Antibody variants against RelE

The target is the mRNA interferase toxin RelE from Escherichia coli: MAYFLDFDERALKEWRKLGSTVREQLKKKLVEVLESPRIEANKLRGMPDCYKIKLRSSGYRLVYQVIDEKVVVFVISVGKRERSEVYSEAVKRIL

The starting Fv, with heavy (HC) and light (LC) chains each numbered sequentially: VH: QVQLVQSGAEVKKPGSSVKVSCKASGYNLKKHDTHWVRQAPGQGLEWMGEIFALLRLTDYNQRFKGRVTITADESTSTAYMELSSLRSEDTAVYYCARVDSNYGGTIAIWGQGTLVTVSS VL: DIVMTQTPLSLSVTPGQPASISCRSSQSLLSVNGKNKLHWYLQKPGQSPQLLIYEASNRFSGVPDRFSGSGSGTDFTLKISRVEAEDVGVYYCMQSAQAPPTFGQGTKLEIK

The predicted pose of the binder on its target:
Amino acid sequence: MAYFLDFDERALKEWRKLGSTVREQLKKKLVEVLESPRIEANKLRGMPDCYKIKLRSSGYRLVYQVIDEKVVVFVISVGKRERSEVYSEAVKRIL
Amino acid sequence: QVQLVQSGAEVKKPGSSVKVSCKASGYNLKKHDTHWVRQAPGQGLEWMGEIFALLRLTDYNQRFKGRVTITADESTSTAYMELSSLRSEDTAVYYCARVDSNYGGTIAIWGQGTLVTVSS
Amino acid sequence: DIVMTQTPLSLSVTPGQPASISCRSSQSLLSVNGKNKLHWYLQKPGQSPQLLIYEASNRFSGVPDRFSGSGSGTDFTLKISRVEAEDVGVYYCMQSAQAPPTFGQGTKLEIK
């Protein structure tokens, strides 16, 4: 069962600013995630039901929350992994 | 074989809306980006927006965002572009086009174009 | 938005002679994976645009080898080694490095 994709308003703005190569790589990963979003190896500590997608070649990361009640993968933040910026932004947006 | 066939030419009055269809064959529409590009008479090409239906992702050229809506119906393998609040400067040929990942992820396959004429 | 500037805007060529079209971008088109996201299209009279060259230098399927692309970063060139009658039309460069994708203003190629 495929989940639906949705974005925090701020995350959508970050997504739209991505270069085409990074966007395509993240799109491929998101297609896989929507089929089975709870990937334990990518689970974030201290953030319930939150997971990451990492693009090792470019340093970009995407943080999403799985909302089973709505069958939604909710993208919280997208950005380059410069120190913890992507993760700290995701925490702010959940709280 | 991969093909995009668009709806026929339209004549519209200022202030109305137009919805152009783009029927895809030979591939799964929802798994590929579909772009919309327009060309005013004697002018160059202008990107309007795109849809990736599998993820329900749309993006619009800021110039058109308030007036353009791009959708797709996977059951009919058809993409749509709707432009509202038409003005005479919206007279143009409107193209749908598909990205091909084998060719740098760029627009590779174009529909035949749909002339939309906006006149009083 | 990335501005794409083509020169010349019009070209008149004797059949069998070479042609060269320049495209310059306001920002580098080099992506993080080392690919130049610059593409060339030909729009023949009365037709839809068709892809000629992708990622600066790669010919699209079925494109004759008399077409070649070169360049990197902000400066790109399309060359036609020997112009034929079927090459008439308007040539556009287009960048896909950054949203929104943008096109050059076009170069009209005519036969003398």

Every structure and outcome here is a computed prediction, not a laboratory measurement.

1. With LC S96D, the binder appears in the model to bind RelE about as tightly. LC Ser96 hydrogen-bonds to target Ser20 through its backbone, and aspartate adds a side-chain bond and packing there. Contacts shift elsewhere too, and lost LC packing against target Thr21 may offset the gain. The starting design remains the parent, the best so far, on which the next round builds.

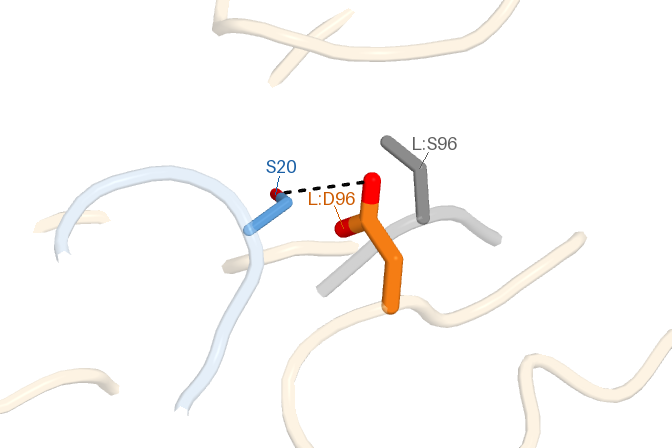
LC S96D beside target Ser20, with the old side chain gray, the new one orange and target residues blue. Each close-up shows one of several predicted models, with close polar atoms joined by dashes; only those that persist from model to model count as bonds in the text.

2. HC F52W is predicted to come out far behind the parent. HC Phe52 lies against Lys27 and Val31 on a RelE helix, and with tryptophan the complex cannot be placed reliably. The double ring is probably too large for this spot.

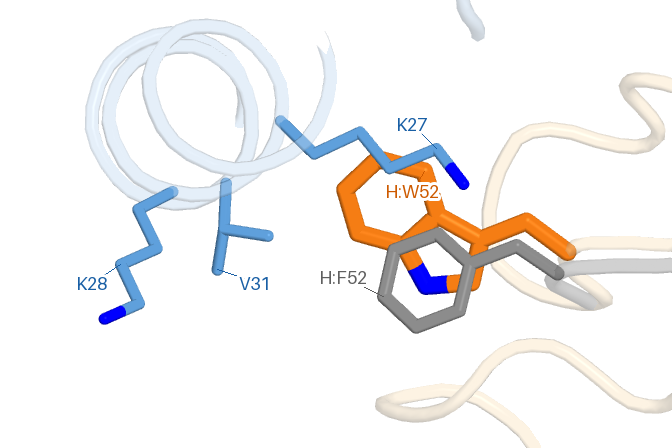
HC F52W with target Lys27, Lys28 and Val31.

3. The HC R56L variant's modelled engagement with RelE fades. HC Arg56 rests against target Phe4, which the shorter leucine only grazes, so reach may matter. The salt bridge from HC Asp59 to target Arg23 also disappears.

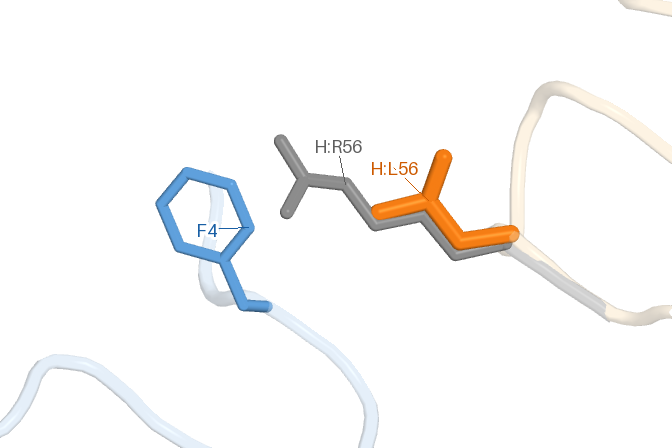
HC R56L beside target Phe4.

4. When HC D33P + HC T58R is applied, binding is expected to weaken sharply. In the parent, HC Asp33 pairs with target Lys27 despite the nearby negative charge of target Glu24, and the HC Thr58 backbone bonds to target Arg16. The variant has no dependable pose. Losing the salt bridge is a plausible cause, but neither substitution is isolated.

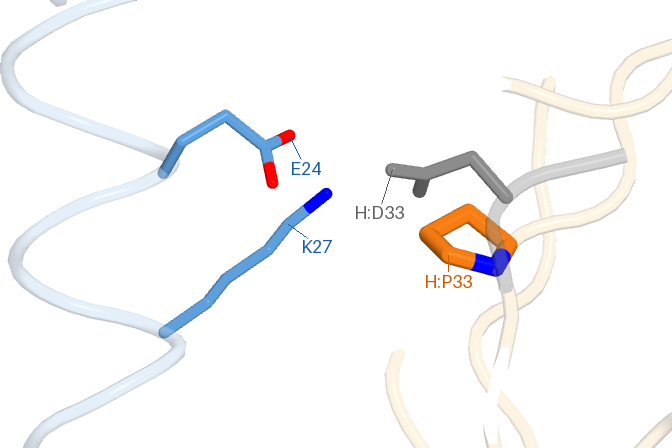
HC D33P with target Glu24 and Lys27.

5. For LC P100L, the predicted effect on binding is neutral. Neither residue holds a contact with RelE, yet the pose shifts: HC Glu50 trades target Arg23 for Lys27, LC Val32 reaches target Tyr60, and HC Leu57 leaves target Phe7. Gains and losses seem to cancel, and the parent stays.

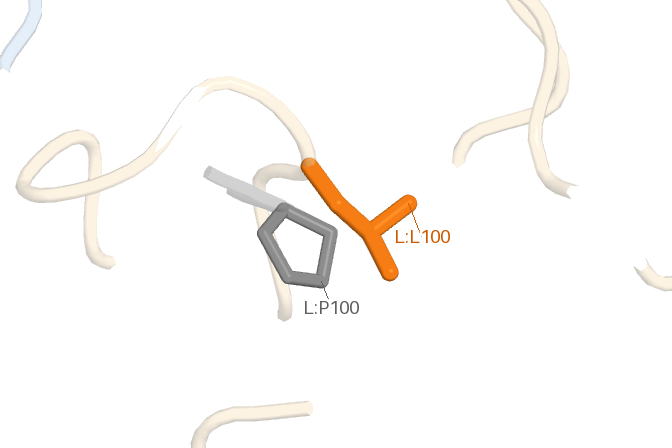
LC P100L, with no target residue near enough to draw.

6. Modelling HC L55W + HC L57W + HC T58Y suggests much poorer binding. HC Leu55 nestles among target Leu5, Lys27, Leu30, Val31 and Leu34, while HC Leu57 meets target Leu5, Phe7, Trp15 and Lys27. No convincing complex emerges with the aromatics. They probably overfill this largely hydrophobic patch, though no single one can be blamed.

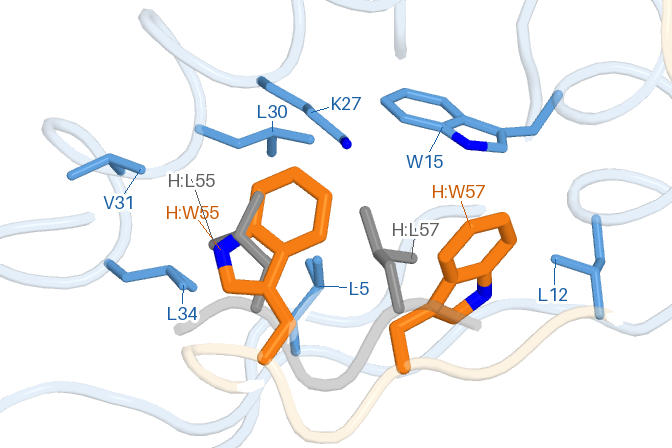
HC L55W + HC L57W among target Leu5, Trp15, Lys27, Leu30, Val31 and Leu34.

7. With HC R56L + LC V32F, the binder is predicted to bind less tightly. LC Val32 touches target Thr21, whereas phenylalanine reaches target Ser58, Tyr60 and Lys80. HC Leu56 again fails to hold target Phe4. Since HC R56L is unfavorable alone, the new aromatic packing apparently cannot make up for it.

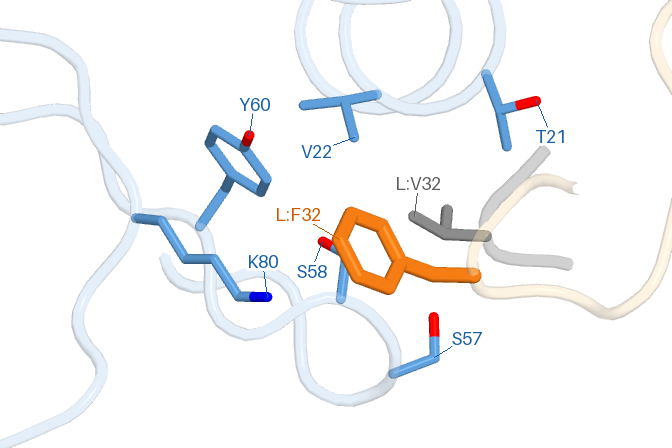
LC V32F with target Thr21, Ser58, Tyr60 and Lys80.

8. HC G105Y should, by prediction, come out slightly ahead of the parent. Glycine makes no lasting contact, while tyrosine lies against target Glu24 and hydrogen-bonds to target Lys28. Giving CDR-H3 this foothold on the helix may explain the small gain. The variant becomes the parent.

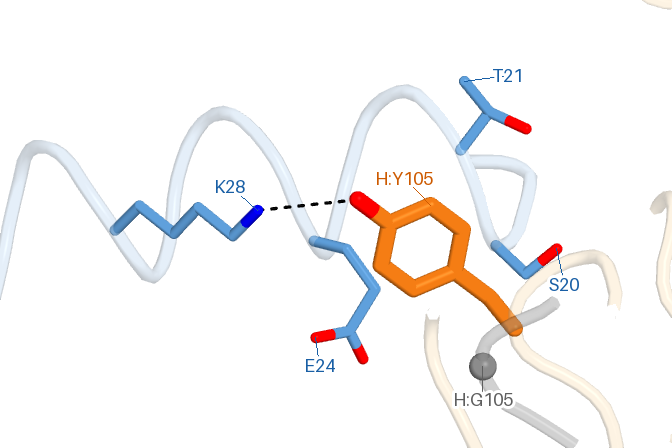
HC G105Y with target Ser20, Thr21, Glu24 and Lys28.

9. The LC A97S variant's computed engagement intensifies slightly. In this parent LC Ala97 only brushes target Gly19, whereas serine forms a main-chain hydrogen bond with target Ser20. Alanine makes that same bond in the starting design, so any benefit probably concerns loop positioning. The substitution is carried forward.

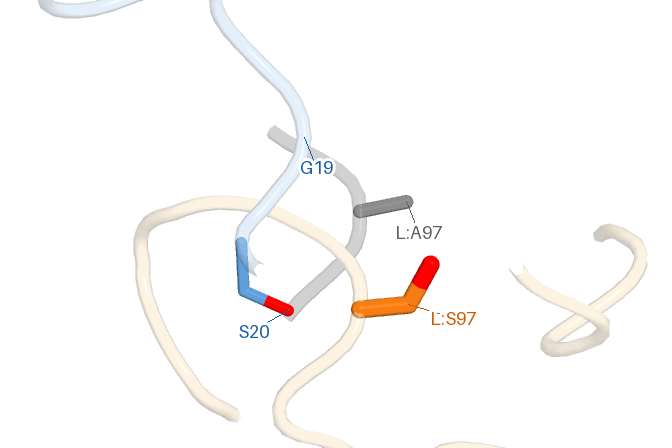
LC A97S beside target Gly19 and Ser20.

10. When HC K31Y + HC L54A + LC N33D is applied, predicted binding strengthens. The pose shifts, and LC Asp33 hydrogen-bonds to target Thr21 where asparagine merely packed; LC Lys37 bonds to it too. HC Tyr31 just reaches target Val31, which lysine did not, while HC Ala54 gives up most of leucine's contact there. The polar bonds are an attractive explanation, but the credit cannot be divided. All three substitutions enter the parent.

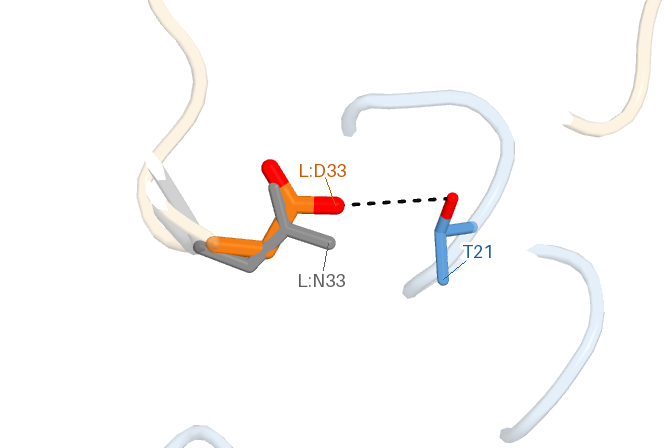
LC N33D beside target Thr21, with the old binder superimposed on the new pose.

11. For HC F52Q + HC D59E, the computed effect on binding is unfavorable. HC Gln52 keeps phenylalanine's contact with target Lys27 but loses target Val31. HC Glu59 retains the salt bridge to target Arg16 and adds a hydrogen bond to target Trp15. The missing ring may be the cost, although LC Ser96 also loses its bonds to target Ser20 and neither substitution is tried alone.

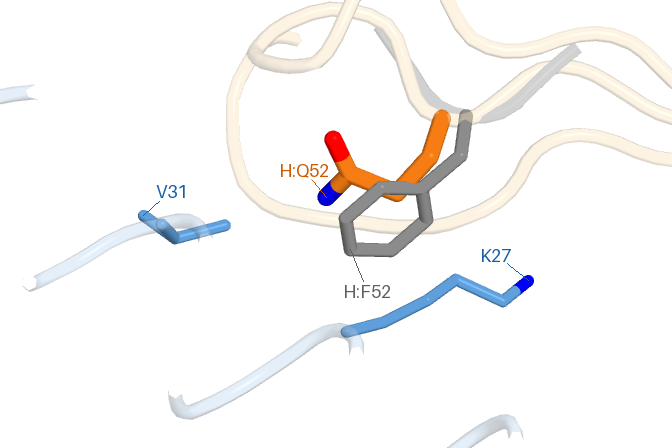
HC F52Q with target Lys27 and Val31.

12. Modelling HC Y31F suggests essentially unchanged binding. Phenylalanine settles more fully against target Val31 than tyrosine does, without evident benefit. The hydroxyl seems dispensable, but the parent keeps tyrosine.

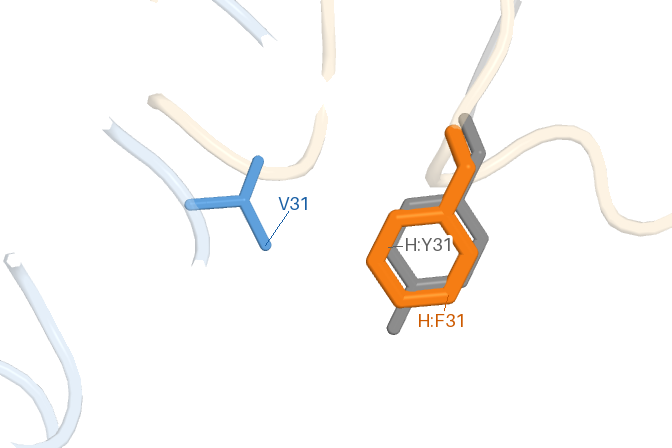
HC Y31F beside target Val31.

13. With LC A99S, the binder appears in the model to bind less tightly. LC Ala99 packs against target Arg16 and shares a main-chain hydrogen bond with it. Serine keeps both and adds another bond, so the contacts do not explain the loss. Stripping water from the hydroxyl might cost more than that bond returns.

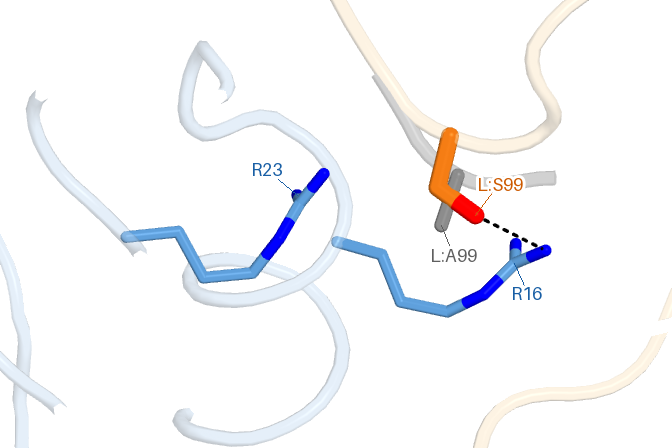
LC A99S with target Arg16 and Arg23.

14. HC S101P is expected to come out level with the parent. Neither serine nor proline touches RelE consistently. LC Ser96 loses its hydrogen bonds to target Ser20 at no apparent cost, and the parent is unchanged.

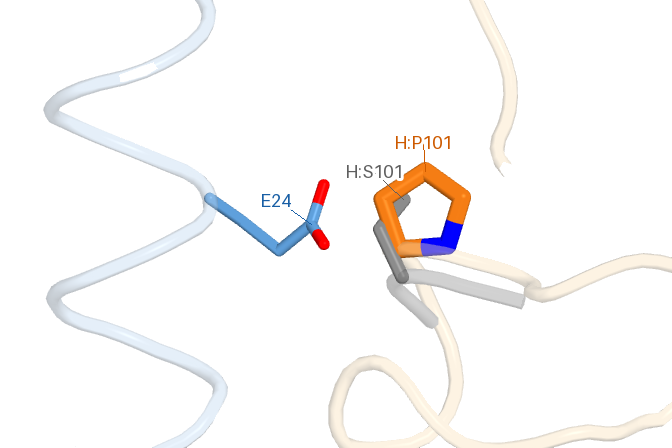
HC S101P near target Glu24.

15. The HC S101P + LC P101D variant's predicted engagement fades. Neither position holds a target contact before or after. Because HC S101P alone is neutral, suspicion falls on LC P101D or the combination, perhaps because the LC proline shapes CDR-L3. Elsewhere, LC Lys37 releases target Thr21, and HC Lys65 brings its positive charge close to target Arg16.

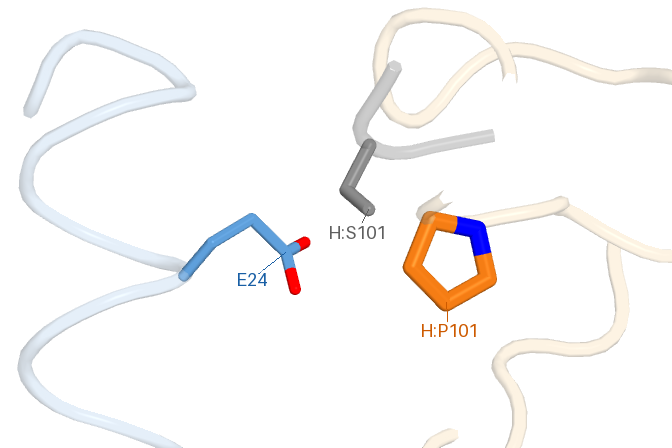
HC S101P, one of the paired substitutions, near target Glu24.

16. When HC F52Y + LC S96D is applied, binding is predicted to strengthen. HC Tyr52 preserves the ring's packing against target Lys27 and Val31. LC Asp96 keeps serine's bonds to target Ser20 and adds packing, and LC Lys37 now bonds to that residue too. LC S96D is neutral in round 1, so its value may depend on the accompanying or intervening substitutions. This variant becomes the parent.

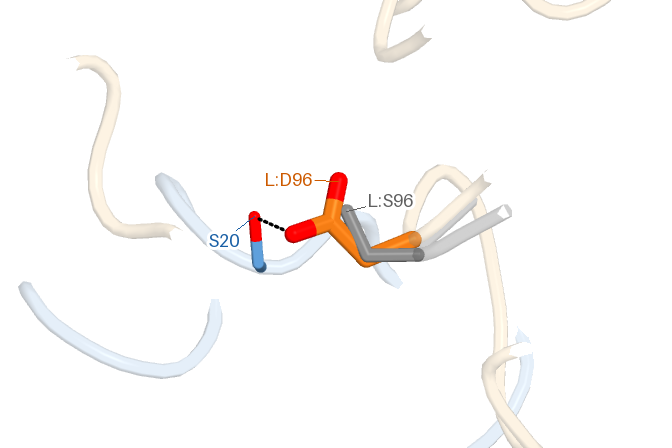
LC S96D beside target Ser20.

17. For HC Y52F + HC Y105D, the modelled effect on binding is neutral. HC Phe52 packs as tyrosine does. HC Asp105 keeps the contacts with target Ser20, Thr21 and Glu24 and adds a hydrogen bond to the threonine, a gain that repulsion from the glutamate may cancel. Neither substitution is kept.

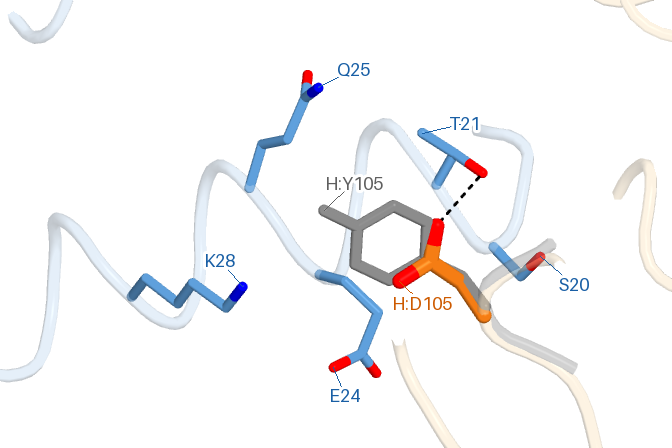
HC Y105D with target Ser20, Thr21, Glu24, Gln25 and Lys28.

18. Modelling HC Y52F + HC Y105G + LC S97A suggests binding much like the parent's. HC Phe52 preserves its packing, and LC Ala97 keeps serine's main-chain bond, now to target Gly19. HC Gly105 loses most of tyrosine's contacts, but new bonds from HC Ser101 to target Glu24 and HC Gly104 to target Thr21 may compensate. The slight gains of rounds 8 and 9 therefore look dependent on context. The parent stands.

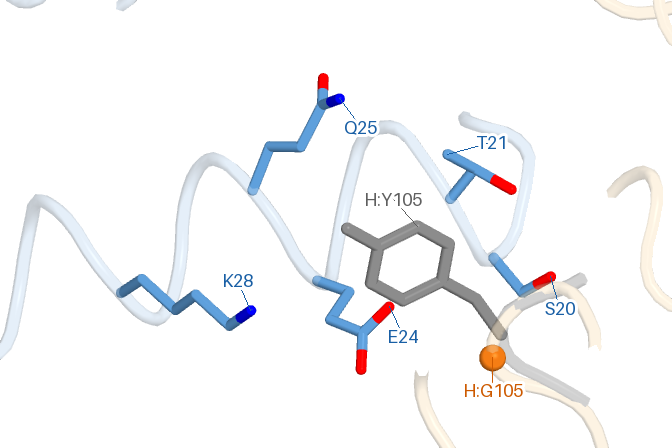
HC Y105G with target Ser20, Thr21, Glu24, Gln25 and Lys28.

19. With HC Y52F + HC S101E, the binder is predicted to bind about as tightly. The ring at HC 52 again keeps its contacts. HC Glu101 forms a salt bridge with target Lys28 where serine had no regular partner, but such pairs often yield little when water competes. The parent is retained.

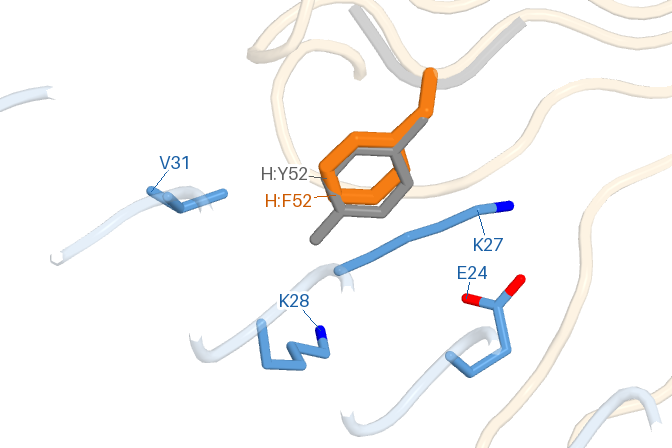
HC Y52F with target Glu24, Lys27, Lys28 and Val31.

The best design overall comes from round 16 and carries HC K31Y + F52Y + L54A + G105Y and LC N33D + S96D + A97S. It is predicted to bind far better than the start, with a confidently modelled interface.

Its sequence: VH: QVQLVQSGAEVKKPGSSVKVSCKASGYNLKYHDTHWVRQAPGQGLEWMGEIYAALRLTDYNQRFKGRVTITADESTSTAYMELSSLRSEDTAVYYCARVDSNYGYTIAIWGQGTLVTVSS VL: DIVMTQTPLSLSVTPGQPASISCRSSQSLLSVDGKNKLHWYLQKPGQSPQLLIYEASNRFSGVPDRFSGSGSGTDFTLKISRVEAEDVGVYYCMQDSQAPPTFGQGTKLEIK

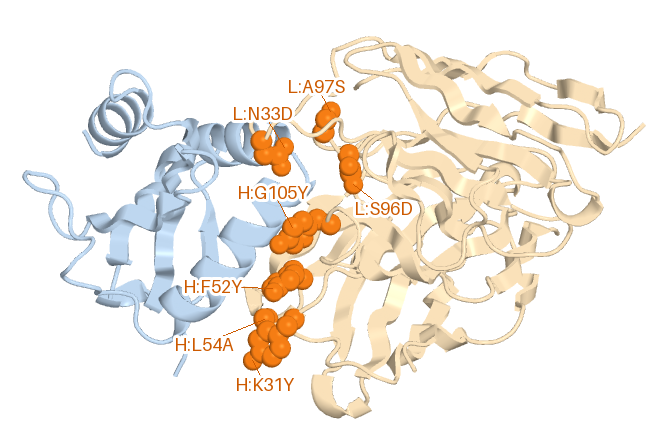
The final complex, with RelE pale blue, the binder pale orange and side chains that differ from the start as orange spheres.

The predictions favor a hydrophobic CDR-H2 against the RelE surface around Lys27 and Val31. That means phenylalanine or tyrosine at HC 52, leucines at HC 55 and 57, and the long HC Arg56 reaching target Phe4. Acidic residues border this patch, with HC Asp33 and Glu50 pairing with target Lys27, and HC Asp59 with target Arg16.

Around target Gly19, Ser20 and Thr21, they favor hydrogen-bonding partners: the CDR-L3 backbone, LC Lys37, and aspartates at LC 33 and 96, though both aspartates accompany gains only in combination. Alanine suits LC 99 beside target Arg16, and HC Tyr105 offers a small, replaceable benefit.

They argue against tryptophan at HC 52, leucine at HC 56 and serine at LC 99. Combined substitutions also warn against crowding CDR-H2 with aromatics, removing the ring at HC 52, or replacing HC Asp33 or LC Pro101. An extra hydrogen bond or salt bridge does not by itself ensure better predicted binding.